This site asks a binder to handle mixed chemistry. The target, a DUF4367 domain-containing protein from Paenibacillus, presents strands and loops where greasy side chains sit among charged ones and exposed backbone. Covering the greasy patches pays, but any polar group stripped of water needs a new partner.

Target sequence, possibly one domain of the protein: MIKKLIVTGTVLTACIAAGIYYPFLGQSDKILKPVIPNMASYPYVEMEDLVGRADVVAHGIVKKRGKTQIVKIPVSTEIDVTKENEGKFLESVETPVTIEVMDTIKDKEKKKTIIYWEEGGELSDRIVEPDGGFPQEGDEVVIFLNQSGHSWGAQGVLKVNDNQVDVLENKQIRKYNLEDFDTKLKNLVANNK

Starting binder, a nanobody: QVQLQESGGGLVQPGGSLRLSCAASGDFDKVRAVGWYRQAPGHQRELVAVKIGEPRIHYTESVKGRFTISRDNARKMVYLQMNSLKPEDTAVYYCNANIPGDPDEYSEDKNYWGQGTQVTVSS

Co-folded model of the target and the binder:
């Protein structure tokens, strides 16, 4: 957060006073690459609707962050498709994040580990920042996924801090105790049958 | 490995509607992106619609507002609802599925294709 403040728009002008420059260099090994926001738009979704749309709702721990990939979706192909995903592509940057499930709120398969395909990540030449930032290994999360492991941006990947979560409701951030939120979610799952 | 089988093509008059279906078998749970492509005689196969994750849907300009791609994970189905069809929409339509490469190994994404279904729009 603070590292982004120093490096972002103003470092490109490169006229930063030495005093400001020194404190952030020690904390900003990630600032050697440009940070580009994920350009996907995530419309606001009410909690009841989010629970209904998700195939998986789980409380868990981020176990591993895998290698960031560039997904290439061809725009046109040659007639002989066996040769060719050649041609122009739509590109999407994604990182597989393995989550160890502590409590299953909604999941027909009751998987003990799940893969979250984060829409962003670190490439050799740039960092693509997912909506809501990067959960790190060891972070505790409440997460909403579809069957392919994709979420609804920040509103679907909630970091647990000090047994609390910050939830976007009515376009405002509301803080819940984790136990109260877990109960709320389980009630919503039961009512969305 | 995913196998894809399209259905729902046919002959329809201009202004009509068709719904294409793509039945998947195998590792559909691992599919990151689903898409529909089409190929008219004498043309390259071109993207019609693709759905990546939840909010990322792209339509080629000529079908925006008329076509809707959707995915039903429980039934392992991909759909293309085609409304307000025009003679220019005449083509063989192909379903496509993209599975990420193994995240623990250096491997390329895999793309799987169906055999196609003919859509003909003529009076």
């Amino acid at each position: 957060m603070i590292k982004k403040l120093i490096v972002t728009g103003t470092v490109l002008t490169a006229c930063i006073a030495a005093g400001i420059y020194y404190p952030f260099l020690g904390q900003s090994d990630k600032i050697l690459k440009p940070v580009i926001p994920n350009m996907a738009s995530y419309p606001y979704v009410e909690m009841e609707d989010l629970v209904g749309r998700a195939d998986v709702v789980a409380h868990g721990i981020v176990k591993k962050r895998g290698k960031t990939q560039i997904v290439k979706i061809p725009v046109s192909t040659e007639i002989d498709v066996t040769k060719e995903n050649e041609g122009k592509f739509l590109e999407s940057v994604e990182t597989p994040v393995t989550i160890e499930v502590m409590d299953t709120i909604k999941d027909k398969e009751k998987k003990k580990t799940i893969i979250y395909w984060e829409e962003g990540g670190e490439l050799s030449d740039r960092i693509v920042e997912p909506d809501g930032g990067f959960p790190q290994e060891g972070d505790e999360v409440v997460i909403f996924l579809n069957q392919s492991g994709h979420s609804w941006g920040a509103q679907g990947v909630l970091k647990v801090n000090d047994n609390q979560v910050d939830v976007l409701e009515n376009k405002q951030i509301r803080k819940y105790n984790l136990e109260d939120f877990d109960t709320k979610l389980k009630n919503l799952v039961a009512n969305n049958k | 490995q995913v196998q894809l089988q399209e259905s729902g093509g046919g002959l329809v008059q201009p202004g009509g509607s068709l719904r294409l279906s793509c039945a998947a078998s195998g590792d559909f749970d691992k599919v990151r992106a689903v898409g529909w492509y089409r190929q008219a005689p004498g043309h390259q196969r071109e993207l019609v619609a693709v759905k990546i994750g939840e909010p990322r849907i792209h339509y080629t300009e000529s079908v925006k507002g008329r076509f809707t791609i959707s995915r039903d994970n429980a039934r392992k189905m991909v759909y293309l609802q085609m409304n307000s069809l025009k003679p220019e929409d005449t083509a063989v339509y192909y379903c496509n599925a993209n599975i990420p490469g193994d995240p623990d190994e250096y491997s390329e994404d895999k793309n799987y294709w169906g055999q196609g279904t003919q859509v003909t729009v003529s009076s």

Numbering runs sequentially along each chain, with no antibody scheme. All structures and binding outcomes here are computed, not measured.

## Trial 1: positions 53 and 98

The binder gets valine in place of Gly53 (CDR2) and leucine in place of Asn98 (CDR3). The glycine only grazes the target's Glu119, Asn146 and His150, and the asparagine its Val71. Predicted recognition of the target is about equal to that of the running best, so the starting design stays.

Val53 rests against His150 and Leu98 against Val71, while the binder's Arg32 trades His150 for the target's Trp117. Gains and losses may simply cancel.

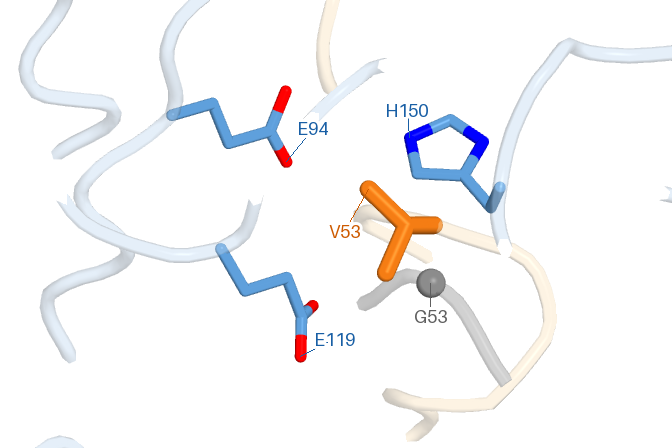
Valine in place of Gly53 near the target's Glu94, Glu119 and His150, with the old side chain gray, the new one orange and target residues blue. Here and below, any dashes link polar atoms that lie close in one sampled model; the discussion ignores those that don't recur across predictions.

## Trial 2: position 53

Here the binder has histidine in place of Gly53, the residue skimming the target's Glu119, Asn146 and His150. If tested, it should come out behind the running best, and it is dropped.

No reliable bound arrangement emerges. Since valine is tolerated in trial 1, I suspect the larger, polar ring is the difficulty.

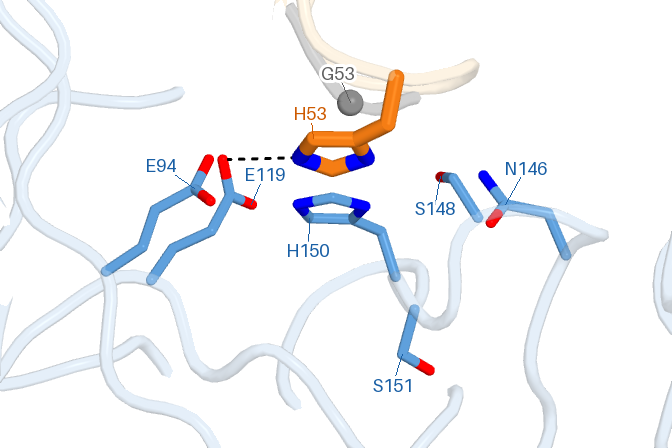
Histidine in place of Gly53, with the target's Glu119, Asn146 and His150.

## Trial 3: positions 53 and 54

This trial puts leucine in place of the lightly touching Gly53 and glutamine in place of Glu54, which hydrogen bonds to the target's Asn146 and lies against Trp152. The pair is expected to weaken binding and is not kept.

The binder's placement is uncertain. Crowding at 53 or the lost charge at 54 could be responsible.

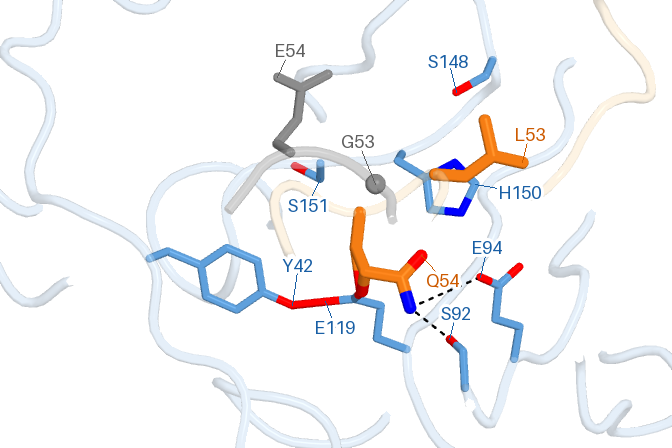
Leucine in place of Gly53 and glutamine in place of Glu54, with the target's Tyr42, Glu119 and His150.

## Trial 4: positions 32 and 53

Next come histidine in place of Arg32 (CDR1) and asparagine in place of Gly53, with its faint contacts. The arginine forms a salt bridge with the target's Glu94 and touches Val71 and His150. Given these changes, the model would expect diminished binding, so neither is kept.

Again there is no trustworthy pose. Histidine is shorter and mostly neutral, so it plausibly cannot replace the salt bridge, though Asn53 may contribute too.

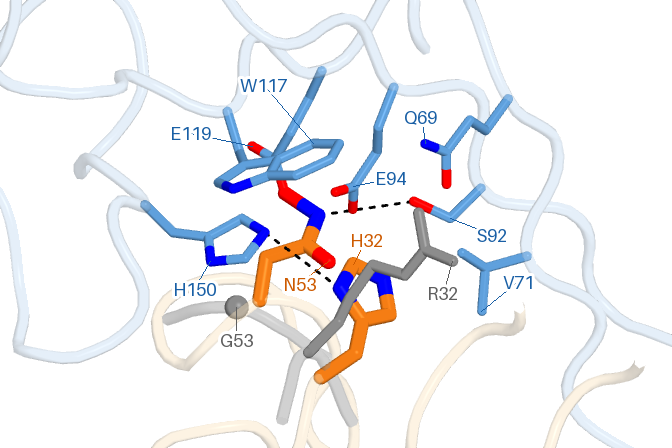
Histidine in place of Arg32 and asparagine in place of Gly53, with the target's Val71, Glu94 and His150.

## Trial 5: position 98

The change is glutamine in place of Asn98, which just brushes the target's Val71. The complex is likely tighter than with the running best, and Gln98 is carried forward.

Gln98 hydrogen bonds to the backbone of the target's Lys72. One extra methylene apparently brings the amide within reach, making a bond that the leucine of trial 1 cannot offer.

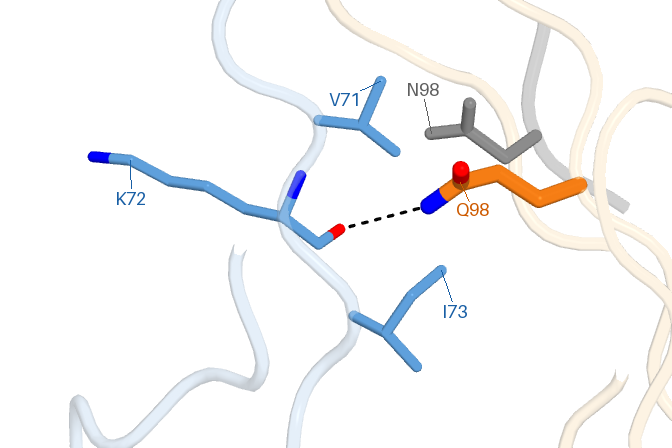
Glutamine in place of Asn98, with the target's Val71, Lys72 and Ile73.

## Trial 6: position 56

Now CDR2 has asparagine in place of Arg56, which contacts the target's Ala40, hydrogen bonds to Ser92 and forms a salt bridge with Glu119. The prediction: essentially no change in binding, so the running best stands.

Asn56 retains only the Ser92 bond. That suggests the salt bridge is worth little, perhaps barely repaying the cost of desolvating its charges.

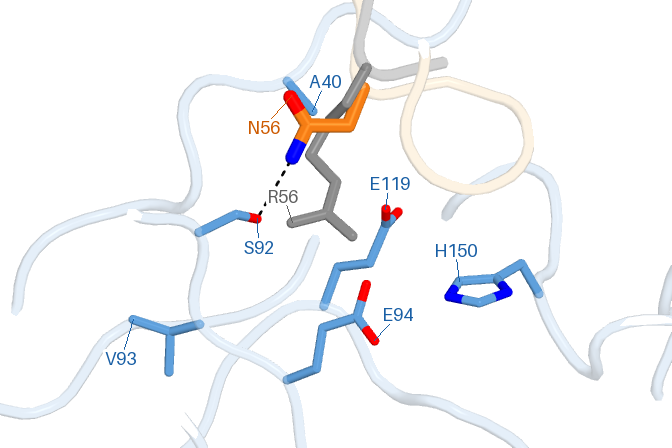
Asparagine in place of Arg56, with the target's Ala40, Ser92 and Glu119.

## Trial 7: positions 55 and 56

The binder takes aspartate in place of Pro55, which leans on the target's Tyr42, and phenylalanine in place of Arg56, the partner of Ala40, Ser92 and Glu119. In this variant, predicted recognition is greatly improved over the running best, and both changes are kept.

Asp55 still meets Tyr42, Phe56 covers Met39, Ala40 and Ser92, and the binder's Leu47 gains contact with the target's Ile73. An aromatic ring may suit this partly nonpolar patch, and removing proline frees a backbone NH. Neither change is tested alone, so the credit is shared.

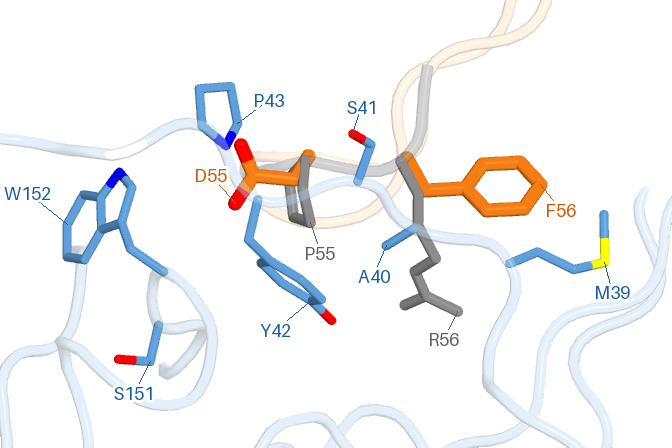
Aspartate in place of Pro55 and phenylalanine in place of Arg56, with the target's Met39, Ala40, Ser41 and Tyr42.

## Trial 8: position 54

This variant has phenylalanine in place of Glu54, the binder's link to the target's Asn146 and Trp152. If tested, it should come out far behind the running best, and it is discarded.

Phe54 sits against Ser151 and Trp152 but cannot hydrogen bond to Asn146. The ring's packing seems poor compensation for that polar contact.

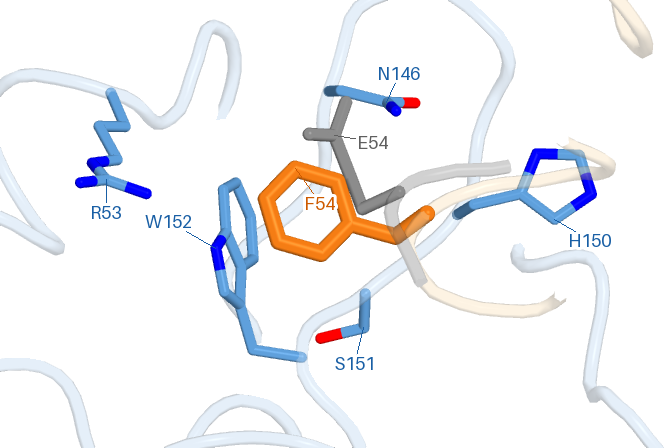
Phenylalanine in place of Glu54, with the target's Asn146, Ser151 and Trp152.

## Trial 9: position 53

Histidine in place of Gly53 returns, now with Asp55, Phe56 and Gln98 present. The glycine here lightly touches the target's Glu119 and His150. The change is expected to weaken binding sharply, and glycine stays.

The complex again has no dependable geometry, consistent with too little room for the ring.

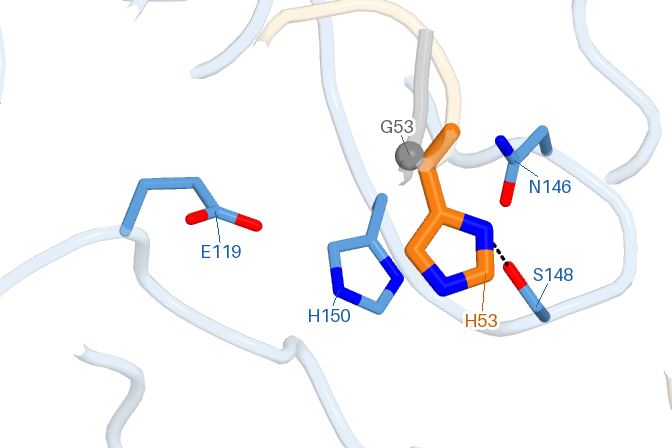
Histidine in place of Gly53, with the target's Glu119, Ser148 and His150.

## Trial 10: position 106

CDR3 gets serine in place of Tyr106, which lies against the target's Lys67. Given this change, the model would expect roughly unaltered binding, and the running best is retained.

Ser106 makes no lasting contact with the target, so the tyrosine's contribution is probably minor.

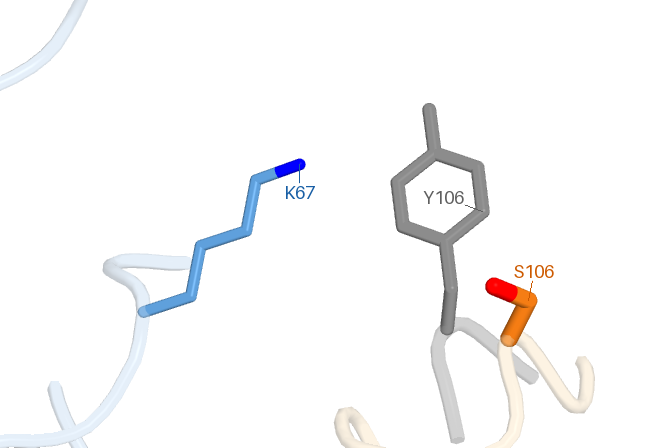
Serine in place of Tyr106, with the target's Lys67.

## Trial 11: position 101

The change is proline in place of Gly101, which hardly reaches the target's Gln69. The resulting complex is likely tighter than with the running best, and Pro101 is adopted.

The proline settles against Gln69, and the binder's Glu108 gains a salt bridge with the target's Lys72. Proline restricts the backbone, so it may hold CDR3 in a shape that fits.

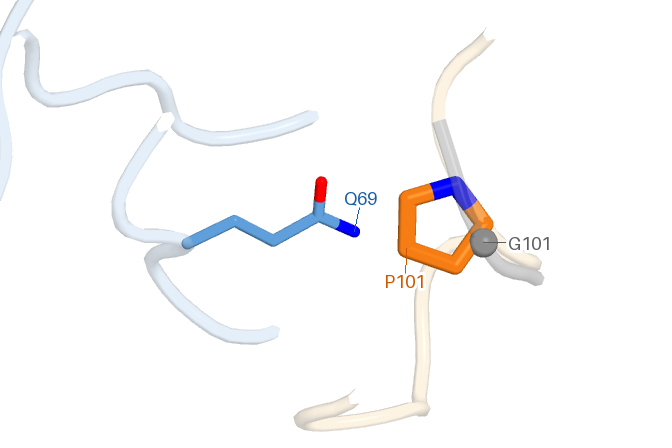
Proline in place of Gly101, with the target's Gln69.

## Trial 12: positions 100 and 109

The binder receives leucine in place of Pro100, which rests on the target's Trp117, and asparagine in place of Asp109, which grazes Val71. The prediction: a much worse binder, so both are dropped.

The new residues keep those contacts, but the binder's Gln98 loses its bond to the Lys72 backbone, Phe56 leaves Ser92, and Arg32 swaps its Gln69 hydrogen bond for ones to Ser92 and His150. A looser CDR3 could explain the rearrangement, though the two changes cannot be separated.

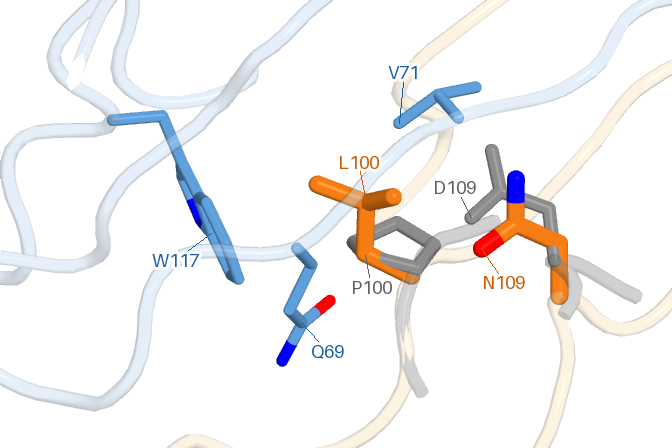
Leucine in place of Pro100 and asparagine in place of Asp109, with the target's Gln69, Val71 and Trp117.

## Trial 13: position 103

Here the binder has tryptophan in place of Pro103, which contacts the target's Pro96. Predicted recognition is far poorer than in the running best, and proline stays.

Trp103 spreads across the target's Lys64, Gly66 and Pro96, but the binder's Asp104 loses its salt bridge to Lys64, and its Asp55 ends up near the like-charged Glu119. The bulky ring appears to gain surface at the expense of better interactions.

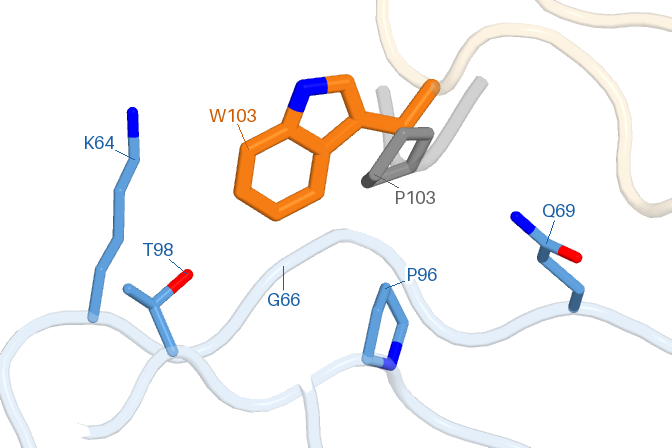
Tryptophan in place of Pro103, with the target's Lys64, Gly66 and Pro96.

## Trial 14: positions 32 and 105

This trial combines proline in place of Arg32 with threonine in place of Glu105. The arginine now engages the target's Gln69, Val71 and Glu94, while the glutamate only skims Gln69. If tested, the pair should come out far behind the running best, and it is rejected.

No convincing complex forms. Losing the well-connected arginine is the likelier cause, but this trial cannot prove it.

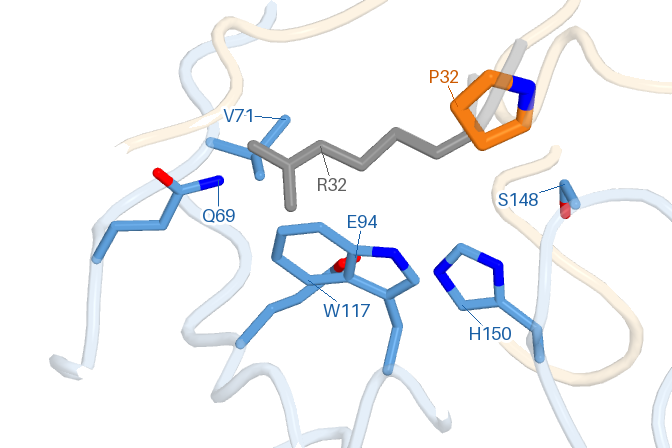
Proline in place of Arg32, with the target's Gln69, Val71 and Glu94.

## Trial 15: position 32

The only change is histidine in place of Arg32, which hydrogen bonds to the target's Gln69, touches Val71 and pairs with Glu94. It is expected to weaken binding severely and is not kept.

His32 hydrogen bonds to Glu94 and touches Trp117 and His150, but the salt bridge is gone, and CDR3 loses its hold on the target's Lys64, Lys67 and Pro96. Arginine's reach and charge seem to help seat the neighbouring loop as well.

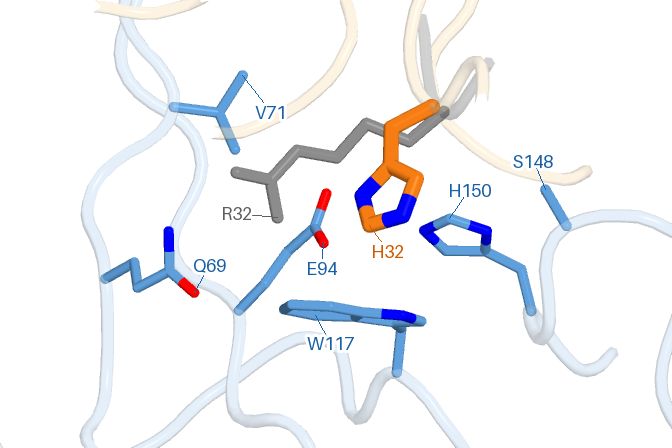
Histidine in place of Arg32, with the target's Glu94, Trp117 and His150.

## What the predictions favor

The best design overall is that of trial 11, carrying Asp55, Phe56, Gln98 and Pro101. It is predicted to bind far better than the start, with a confidently modelled interface.

Final sequence: QVQLQESGGGLVQPGGSLRLSCAASGDFDKVRAVGWYRQAPGHQRELVAVKIGEDFIHYTESVKGRFTISRDNARKMVYLQMNSLKPEDTAVYYCNAQIPPDPDEYSEDKNYWGQGTQVTVSS

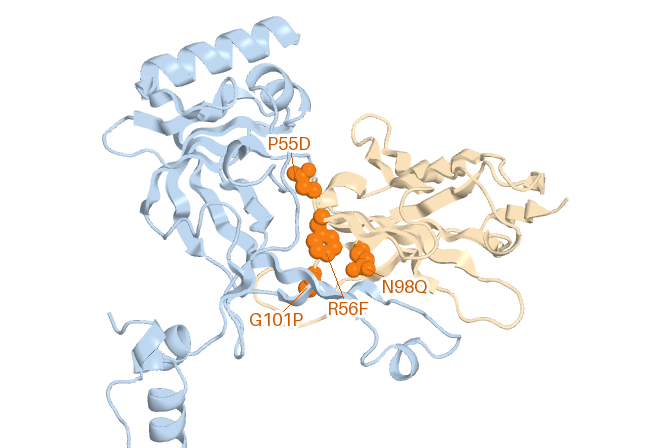
The whole final complex, with the target pale blue, the binder pale orange and side chains that differ from the start as orange spheres.

The models rest on a base that no trial changes directly. The binder's Arg45 and Leu47 pair backbone to backbone with the target's Thr77 and Val75, while its Leu47, Val50 and Ile52 cover Ile73.

Around that base, the predictions favor polar groups with the right reach: arginine at 32 for the target's Glu94, glutamate at 54 for Asn146, and glutamine at 98 for the Lys72 backbone. They favor Asp55 and Phe56 as a pair, with the Asp55 backbone bonding to the target's Ser41 in the final model. In CDR3 they favor prolines at 101 and 103, and probably 100, with Asp104 free to reach the target's Lys64. Position 106 looks forgiving.

Keep position 53 small, as glycine or possibly valine, and avoid histidine there or at 32. Also avoid large rings at 54 and 103, where the added packing comes with the loss of a polar contact and much weaker predicted binding.